# A minibinder against a transglycosylase SLT domain

## The target and its site

The target was a transglycosylase SLT domain-containing protein from a Candidatus Saccharibacteria bacterium, possibly one domain of a longer chain. Its site combined helices, strands and loops, with exposed hydrophobic side chains among lysines and arginines.

Target sequence: MIAMPLDMPVDVPVAQCIEIAANEFKVPEEILWAIRIVEGGRRGLVKKNKDGSIDVGVMQINSVHFKEFSGKYSVKPSWLVWNNCISVRAGAYRLSKEMARAKTFWRGVGSYHSRTPSLNRRYVEKIKATLVQHGRSARSLAKYAEQRFEDTMKVSYQPTL

The starting design was a helical minibinder of 63 residues: MSITEEELKEGLEALRLLAEWAKSKGSDFDFEDLFEEFKANFGDEAEEFKHEITEEVFKAANN

The two are predicted to dock like this:
């Protein structure tokens, strides 16, 4: 599932974590980066949501996923809070699963936040705006990613470990 | 590197929220696991705050 050794340092630079996770899970590096910006995540951050769930760490992983990570993959919630690369890899895993099941690239990206159509579209708008604001073409990225999504077999989204 | 007051406050808040969430779901927290992760983030100086961390986790678990 998450293939990295448990002895990985907690403070590996987030950009390096993103590069590694994007390659491992075959998701666009730029999307992981934009998700982190939109979510406002950082090491040690915990935010409480209206429904009593919490979002934690660099990729703001929601507590609804904690039992899956701890039960199936031996990833503790505290690691998602304080370990940069574990948090990023968890986010990349989630993104890859949503993209594999979605009909379009952007629906998959939006499903990182919500599968509810209006919330999904609003989230995608934020992601696209973030890419444009930082000198990236959301239209060019979307065309490239959709072509690769349609051409790429989905087998590479599952880790070998 | 020294722990700043703001870093300590944020770390304690994170521990409190984790403990509160776990209690709300009937899940157990392993204090030693939480403390080990806190120490990994803040260094060996975290030992000086172990008592305070223990109090925050205990308070959250019993509320």
């Amino acid at each position: 599932m998450i293939a990295m050794p448990l002895d990985m340092p907690v403070d590996v630079p987030v950009a390096q974590c993103i590069e590694i996770a994007a390659n491992e899970f075959k998701v666009p590096e730029e999307i992981l980066w934009a998700i982190r910006i939109v979510e406002g995540g950082r090491r040690g951050l915990v935010k409480k949501n209206k429904d009593g769930s919490i979002d934690v760490g660099v990729m703001q992983i929601n507590s609804v996923h904690f039992k899956e990570f701890s039960g199936k993959y031996s990833v503790k919630p505290s690691w998602l809070v304080w370990n940069n690369c574990i948090s990023v890899r968890a986010g990349a895993y989630r993104l890859s699963k949503e993209m594999a099941r979605a009909k379009t690239f952007w629906r998959g990206v939006g499903s990182y936040h919500s599968r509810t159509p209006s919330l999904n579209r609003r989230y995608v708008e934020k992601i696209k705006a973030t890419l444009v604001q930082h000198g990236r073409s959301a239209r060019s990225l979307a065309k490239y990613a959709e072509q690769r999504f349609e051409d790429t077999m989905k087998v590479s989204y599952q880790p070998t470990l | 590197m020294s722990i700043t007051e703001e870093e300590l406050k944020e770390g304690l808040e994170a521990l409190r929220l984790l403990a509160e969430w776990a209690k709300s779901k009937g899940s157990d927290f392993d204090f030693e696991d939480l403390f080990e992760e806190f120490k990994a983030n803040f260094g060996d100086e975290a030992e000086e705050f172990k008592h305070e961390i223990t109090e925050e986790v205990f308070k959250a678990a019993n509320n």

Binder helix 1 lay across target V46, I54, F66, V81 and W82, while helix 2 reached target R43, K76, S78, W79 and W82. All structures were computed, and every gain or loss in binding reflects a model's assessment of the interface rather than a measurement. Each trial changed the binder and was compared with the current lead, initially the starting design.

## The faces of helices 1 and 2

Trial 1 made L17M and L18Y, where the leucines had rested on target V46 and on V81 and W82, respectively. Predicted binding was weaker. The model could not place the variant reliably, though tyrosine may have been too bulky for this hydrophobic patch.

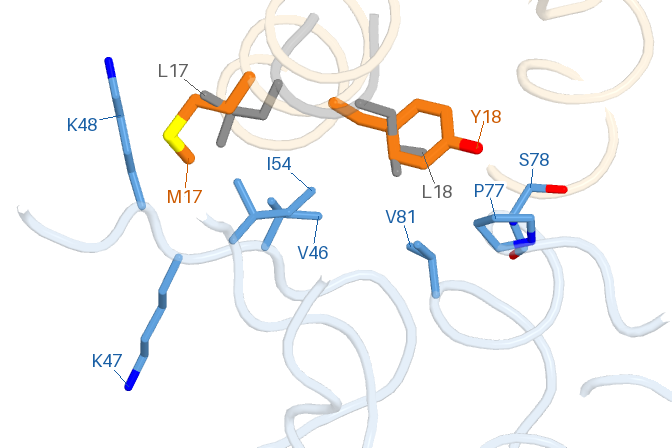
L17M and L18Y near target V46 and V81, with old side chains gray, new ones orange and target residues blue. Here and below, any dashes link polar atoms that lie close in one sampled model; some don't hold up in repeat predictions, and the text doesn't count them.

In trial 2, D33L and E37R replaced a salt bridge partner of target K76 and a glutamate lying against S78 and W79. The pair underperformed in silico. Its pose was uncertain, but trading acids for leucine and arginine plausibly suited the lysine's neighbourhood poorly.

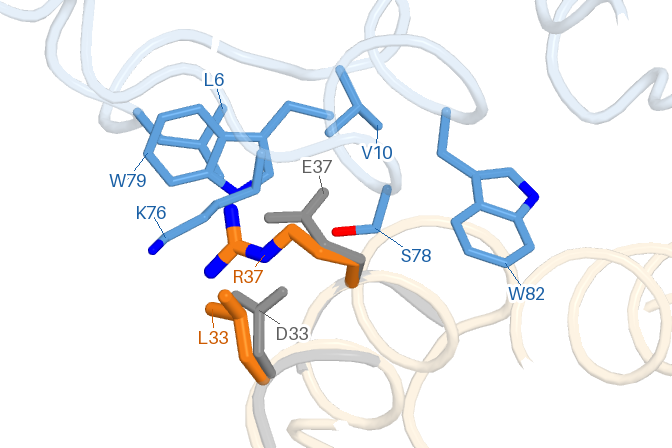
D33L and E37R near target K76, S78 and W79.

Trial 3 combined L17F, L18A, E37I and N41Q, altering both leucines, the same glutamate, and an asparagine that hydrogen-bonded to target R43 and touched W82. These changes were expected to hurt. No dependable pose emerged to show which mattered.

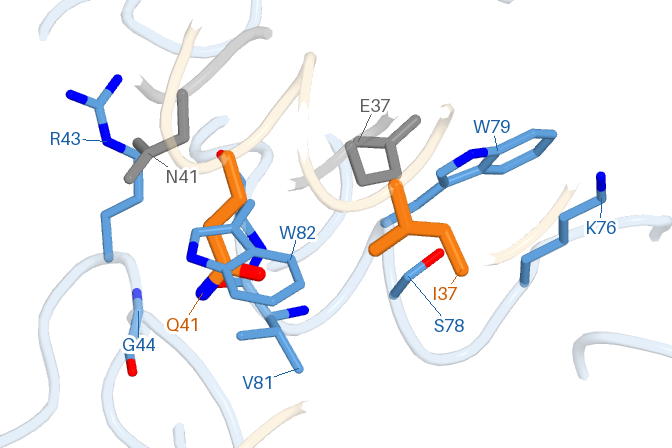
E37I and N41Q laid onto the earlier design's pose, near target R43, W79 and W82.

L18S, A40L and N41Y followed in trial 4, revisiting two contact positions and enlarging an alanine that grazed target V10. Predicted binding weakened, and the starting design remained the current lead. Placement was again unresolved, although serine would presumably cover target V81 and W82 less well than leucine.

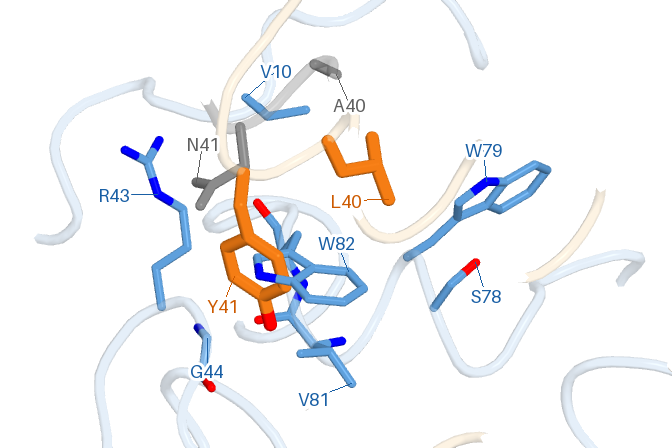
A40L and N41Y laid onto the earlier design's pose, near target V10, R43 and W82.

## Around target W82 and the neighbouring helices

Trial 5 introduced D33E, lengthening the acid paired with target K76, and F42Y, at a phenylalanine without steady contact. Predicted binding was far stronger, and the variant became the current lead. E33 kept the salt bridge, while Y42 packed against target W82 and hydrogen-bonded to it. Binder L34 also reached W82 as A14 and L15 left it. The new hydroxyl probably contributed, but neither change was tested alone.

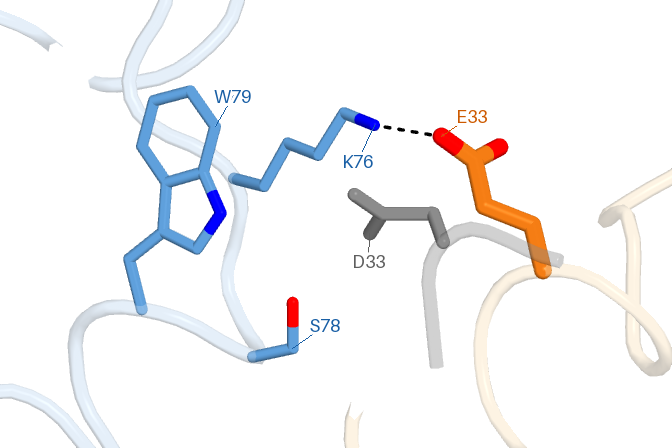
D33E beside target K76, S78 and W79.

Trial 6 paired K25Q, at a lysine with no lasting contact, with L34A, shortening a leucine on target W82. The variant underperformed in silico. Q25 only brushed target K67, and A34 scarcely reached S78 and W82. Binder E33 lost its salt bridge and E37 its hydrogen bond to target S78, which may explain the decline.

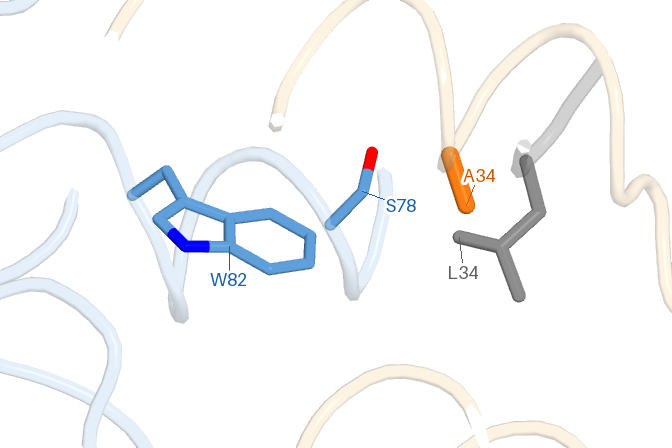
L34A beside target S78 and W82.

L34A returned in trial 7 with V57A, away from the interface, and E37Q, at an acid then bonded to target K76 and S78. The combination was expected to hurt. Q37 settled against target S78, W79 and W82, but neither it nor binder E33 formed a salt bridge with K76, a possible cost.

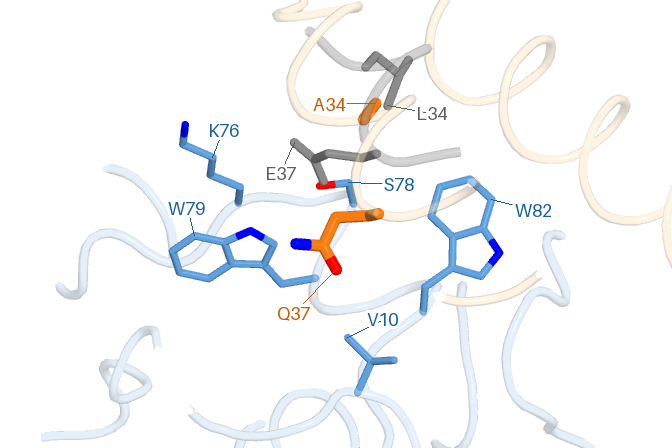
L34A and E37Q near target K76, S78, W79 and W82.

Trial 8 made A14Y, at an alanine on target V46, and W21S, at a tryptophan spanning I54, S63 and F66. Predicted binding was much weaker. There was no reliable pose; removing the broad indole ring, crowding position 14, or both could have been responsible.

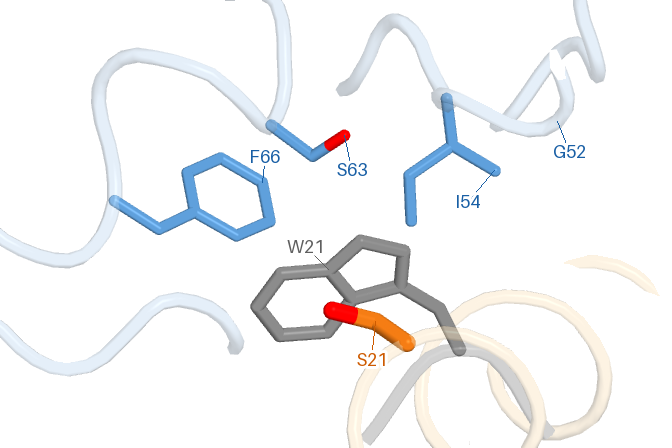
W21S laid onto the earlier design's pose, near target I54, S63 and F66.

Trial 9 repeated L34A and E37Q alongside L15M and N41A. L15 had lacked steady contact, while N41 had engaged target R43 and W82. This set outperformed the current lead in silico and replaced it. M15, Q37 and A41 all packed on target W82, joined by binder A14 and L18, and A41 held R43 through a backbone hydrogen bond. The K76 salt bridges and the hydrogen bond from binder Y42 disappeared. Given trial 7, L15M or N41A may have tipped the balance by improving the fit around the tryptophan.

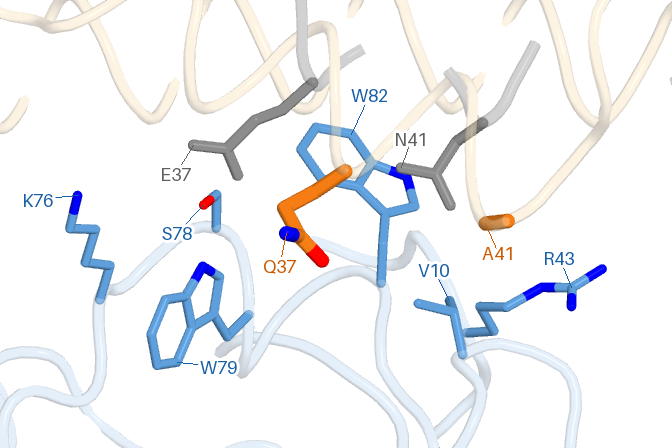
E37Q and N41A near target R43, S78, W79 and W82.

## The rim and the length of helix 1

Trial 10 brought K25Q, S27E and I53L, all at positions without steady target contact. Predicted binding was stronger, so all three were carried forward in the current lead. Q25 and E27 just reached target K67, and L53 stayed clear. Such light contacts explained little, although removing a positive charge and adding a negative one near a lysine may have helped.

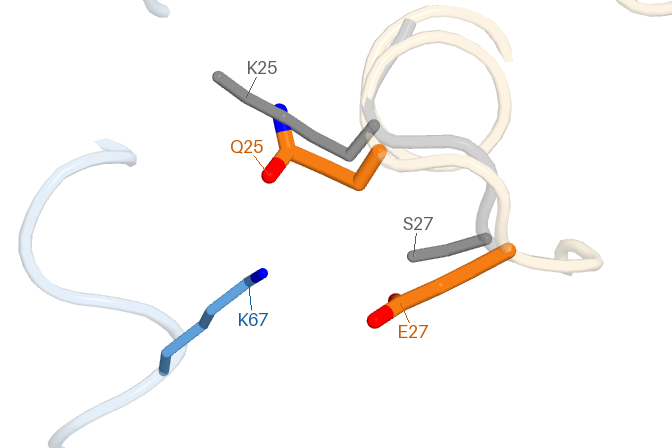
K25Q and S27E near target K67.

Trial 11 tested L18F, E20D and A34L. L18 had covered target V81 and W82, E20 had paired with K48, and A34 had grazed S78 and W82. The variant underperformed badly in silico. D20 retained the salt bridge and L34 met target S78, but F18 lay on P77 and V81, and binder M15 also left W82. The larger side chains probably disturbed the packing around that ring.

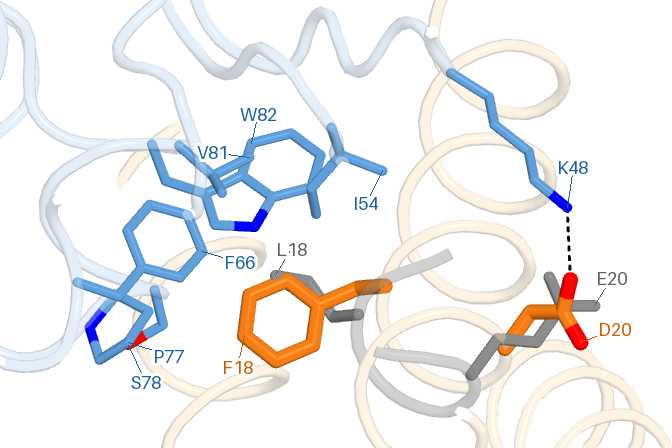
L18F and E20D near target K48, P77, V81 and W82.

In trial 12, G11T replaced a glycine skimming target W82, while D44E and E45A altered non-contacting residues in helix 3. Predicted binding was essentially unchanged, and the current lead stood. T11 remained marginal. Binder E20 lost its salt bridge and Y42 its packing, suggesting that neither contact was indispensable.

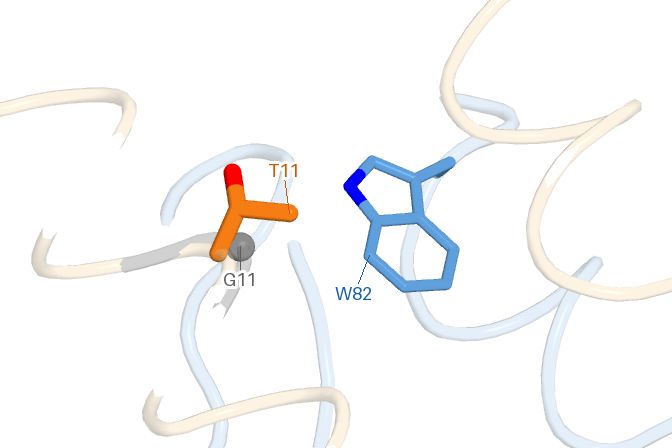
G11T beside target W82.

Trial 13 comprised E10H, A14F and A41Y. E10 had formed a salt bridge with target R42, and the alanines had touched W82, along with V46 and R43 respectively. These changes were expected to hurt severely. H10 made no steady contact, F14 spread over target R42, G44, L45 and V46, and Y41 kept its packing without the backbone hydrogen bond. Binder L18 left W82, suggesting that the rings had displaced the helices.

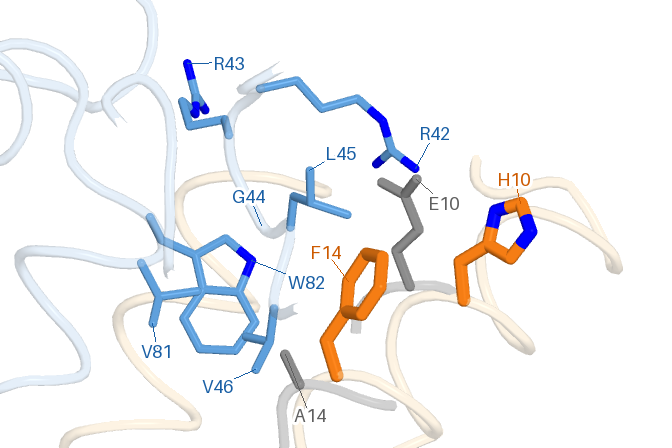
E10H and A14F near target R42, G44, L45 and V46.

Trial 14 applied E10K, E13S, L17M and Y42F. Besides E10's salt bridge, this affected E13's light touch on target V46, L17's packing on V46 and K48, and Y42's on R43 and W82. Predicted binding fell. K10 hydrogen-bonded to the target R43 backbone but put a positive charge beside R42, a likely penalty. S13 lost contact, M17 kept only V46, and F42 barely reached its partners.

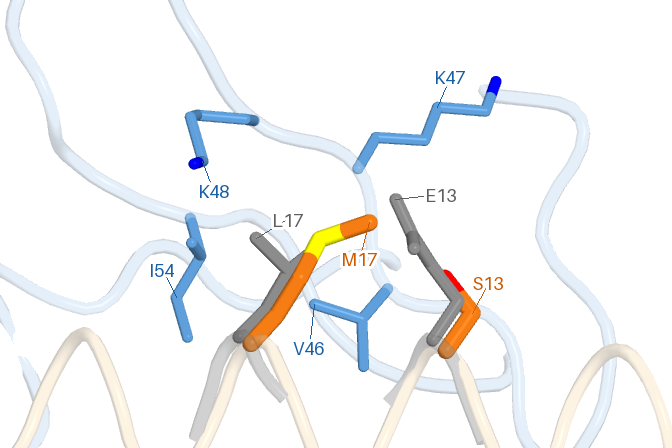
E13S and L17M near target V46 and K48.

E13Q, L17H, Q25G and E33K made up trial 15. E13 and L17 had faced target V46, Q25 had brushed K67, and E33 had lain against K76 while hydrogen-bonding to S78 and W79. Predicted binding was far weaker. Q13 gained a hydrogen bond to the V46 backbone and H17 preserved the packing, but G25 lost contact and K33 merely grazed S78. Charge reversal near target K76 was a plausible cause, perhaps compounded by glycine loosening the helix.

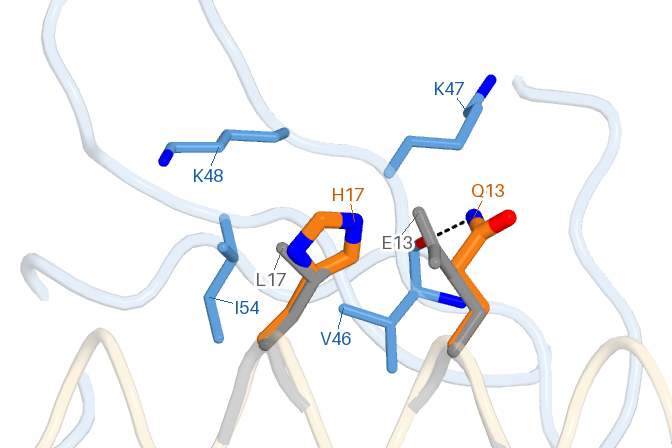
E13Q and L17H near target V46 and K48.

## Helix 2 and the periphery

Trial 16 made E33D, A34L and Y42F, at residues facing target K76, S78 and W82 among others, plus the non-contacting D44E. The variant substantially underperformed in silico. D33 kept the hydrogen bonds to S78 and W79 but no longer packed on K76, L34 added no firm contact, and F42 only skimmed W82. Binder L18 also left W82, so looser packing seemed the likely cause.

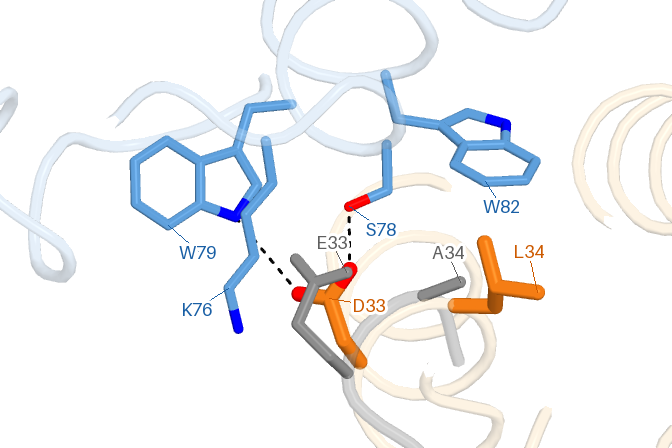
E33D and A34L near target K76, S78, W79 and W82.

Trial 17 combined Q25E, near target K67, with E33V, beside K76, and F38M, at a ring resting on W82. Together they were expected to hurt. E25 gained a salt bridge to K67, M38 stayed on W82, and binder Y42 regained its hydrogen bond. V33 still touched K76 but lacked the hydrogen bonds to S78 and W79, a loss that may have outweighed those gains.

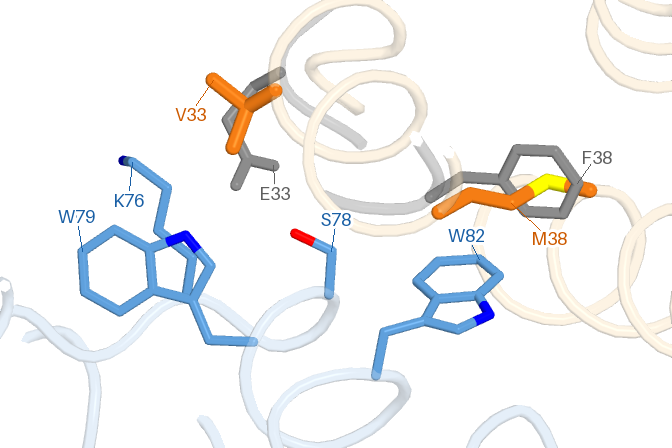
E33V and F38M near target K76, S78, W79 and W82.

Trial 18 joined S2T, remote from the interface, to G11T, at the edge of target W82. Predicted binding stayed about level, and neither change was kept. T2 made no contact and T11 hardly any, while binder E20 and Y42 lost the same contacts as in trial 12. Position 11 apparently tolerated threonine without benefiting.

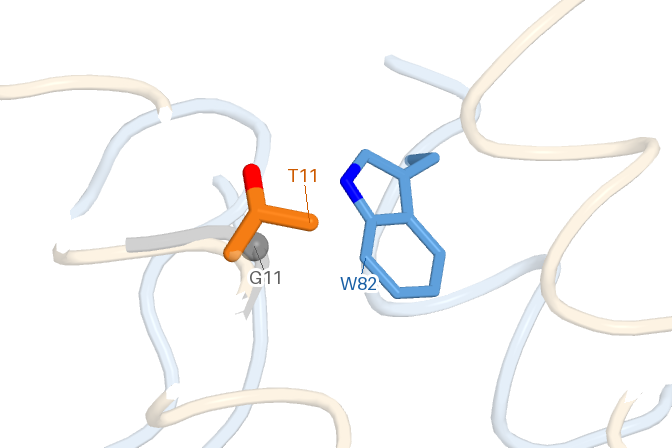
G11T next to target W82.

## What the target wants from a binder

The best design came from trial 10, with far stronger predicted binding than the start and a confidently modelled interface. It carried L15M, K25Q, S27E, D33E, L34A, E37Q, N41A, F42Y and I53L.

Final sequence: MSITEEELKEGLEAMRLLAEWAKSQGEDFDFEEAFEQFKAAYGDEAEEFKHELTEEVFKAANN

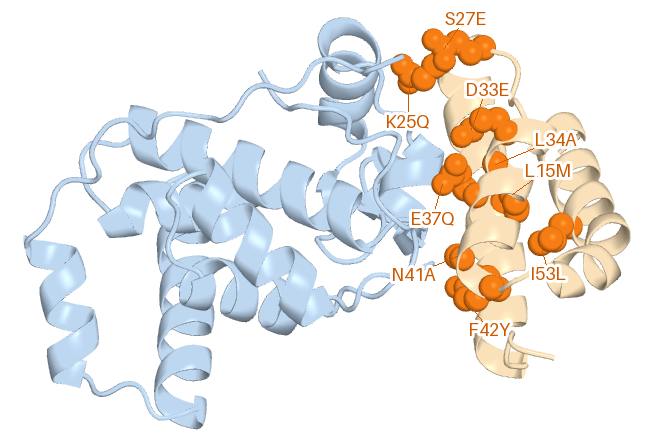
The final complex, with the target pale blue, the binder pale orange and side chains that differ from the start as orange spheres.

The predictions favored enclosing target W82 with binder A14, M15, L18, Q37, F38, A41 and Y42: small residues at 14 and 41, aliphatic chains at 15 and 18, a neutral amide at 37, and rings at 38 and 42. Beside this cluster, they favored keeping L17 on target V46 and K48, and the large W21 over I54, S63 and F66. Alanine suited binder position 34 only in the later designs.

At the basic rim, the predictions favored glutamate at binder position 10 for target R42, and at 33 for K76, S78 and W79, with neutral or acidic residues facing K67. They disfavored variants with lysine at 10 or 33, aromatic rings at 14, 18 or 41, or serine at 21. Because the changes were tested in groups, these preferences remain inferences about individual positions.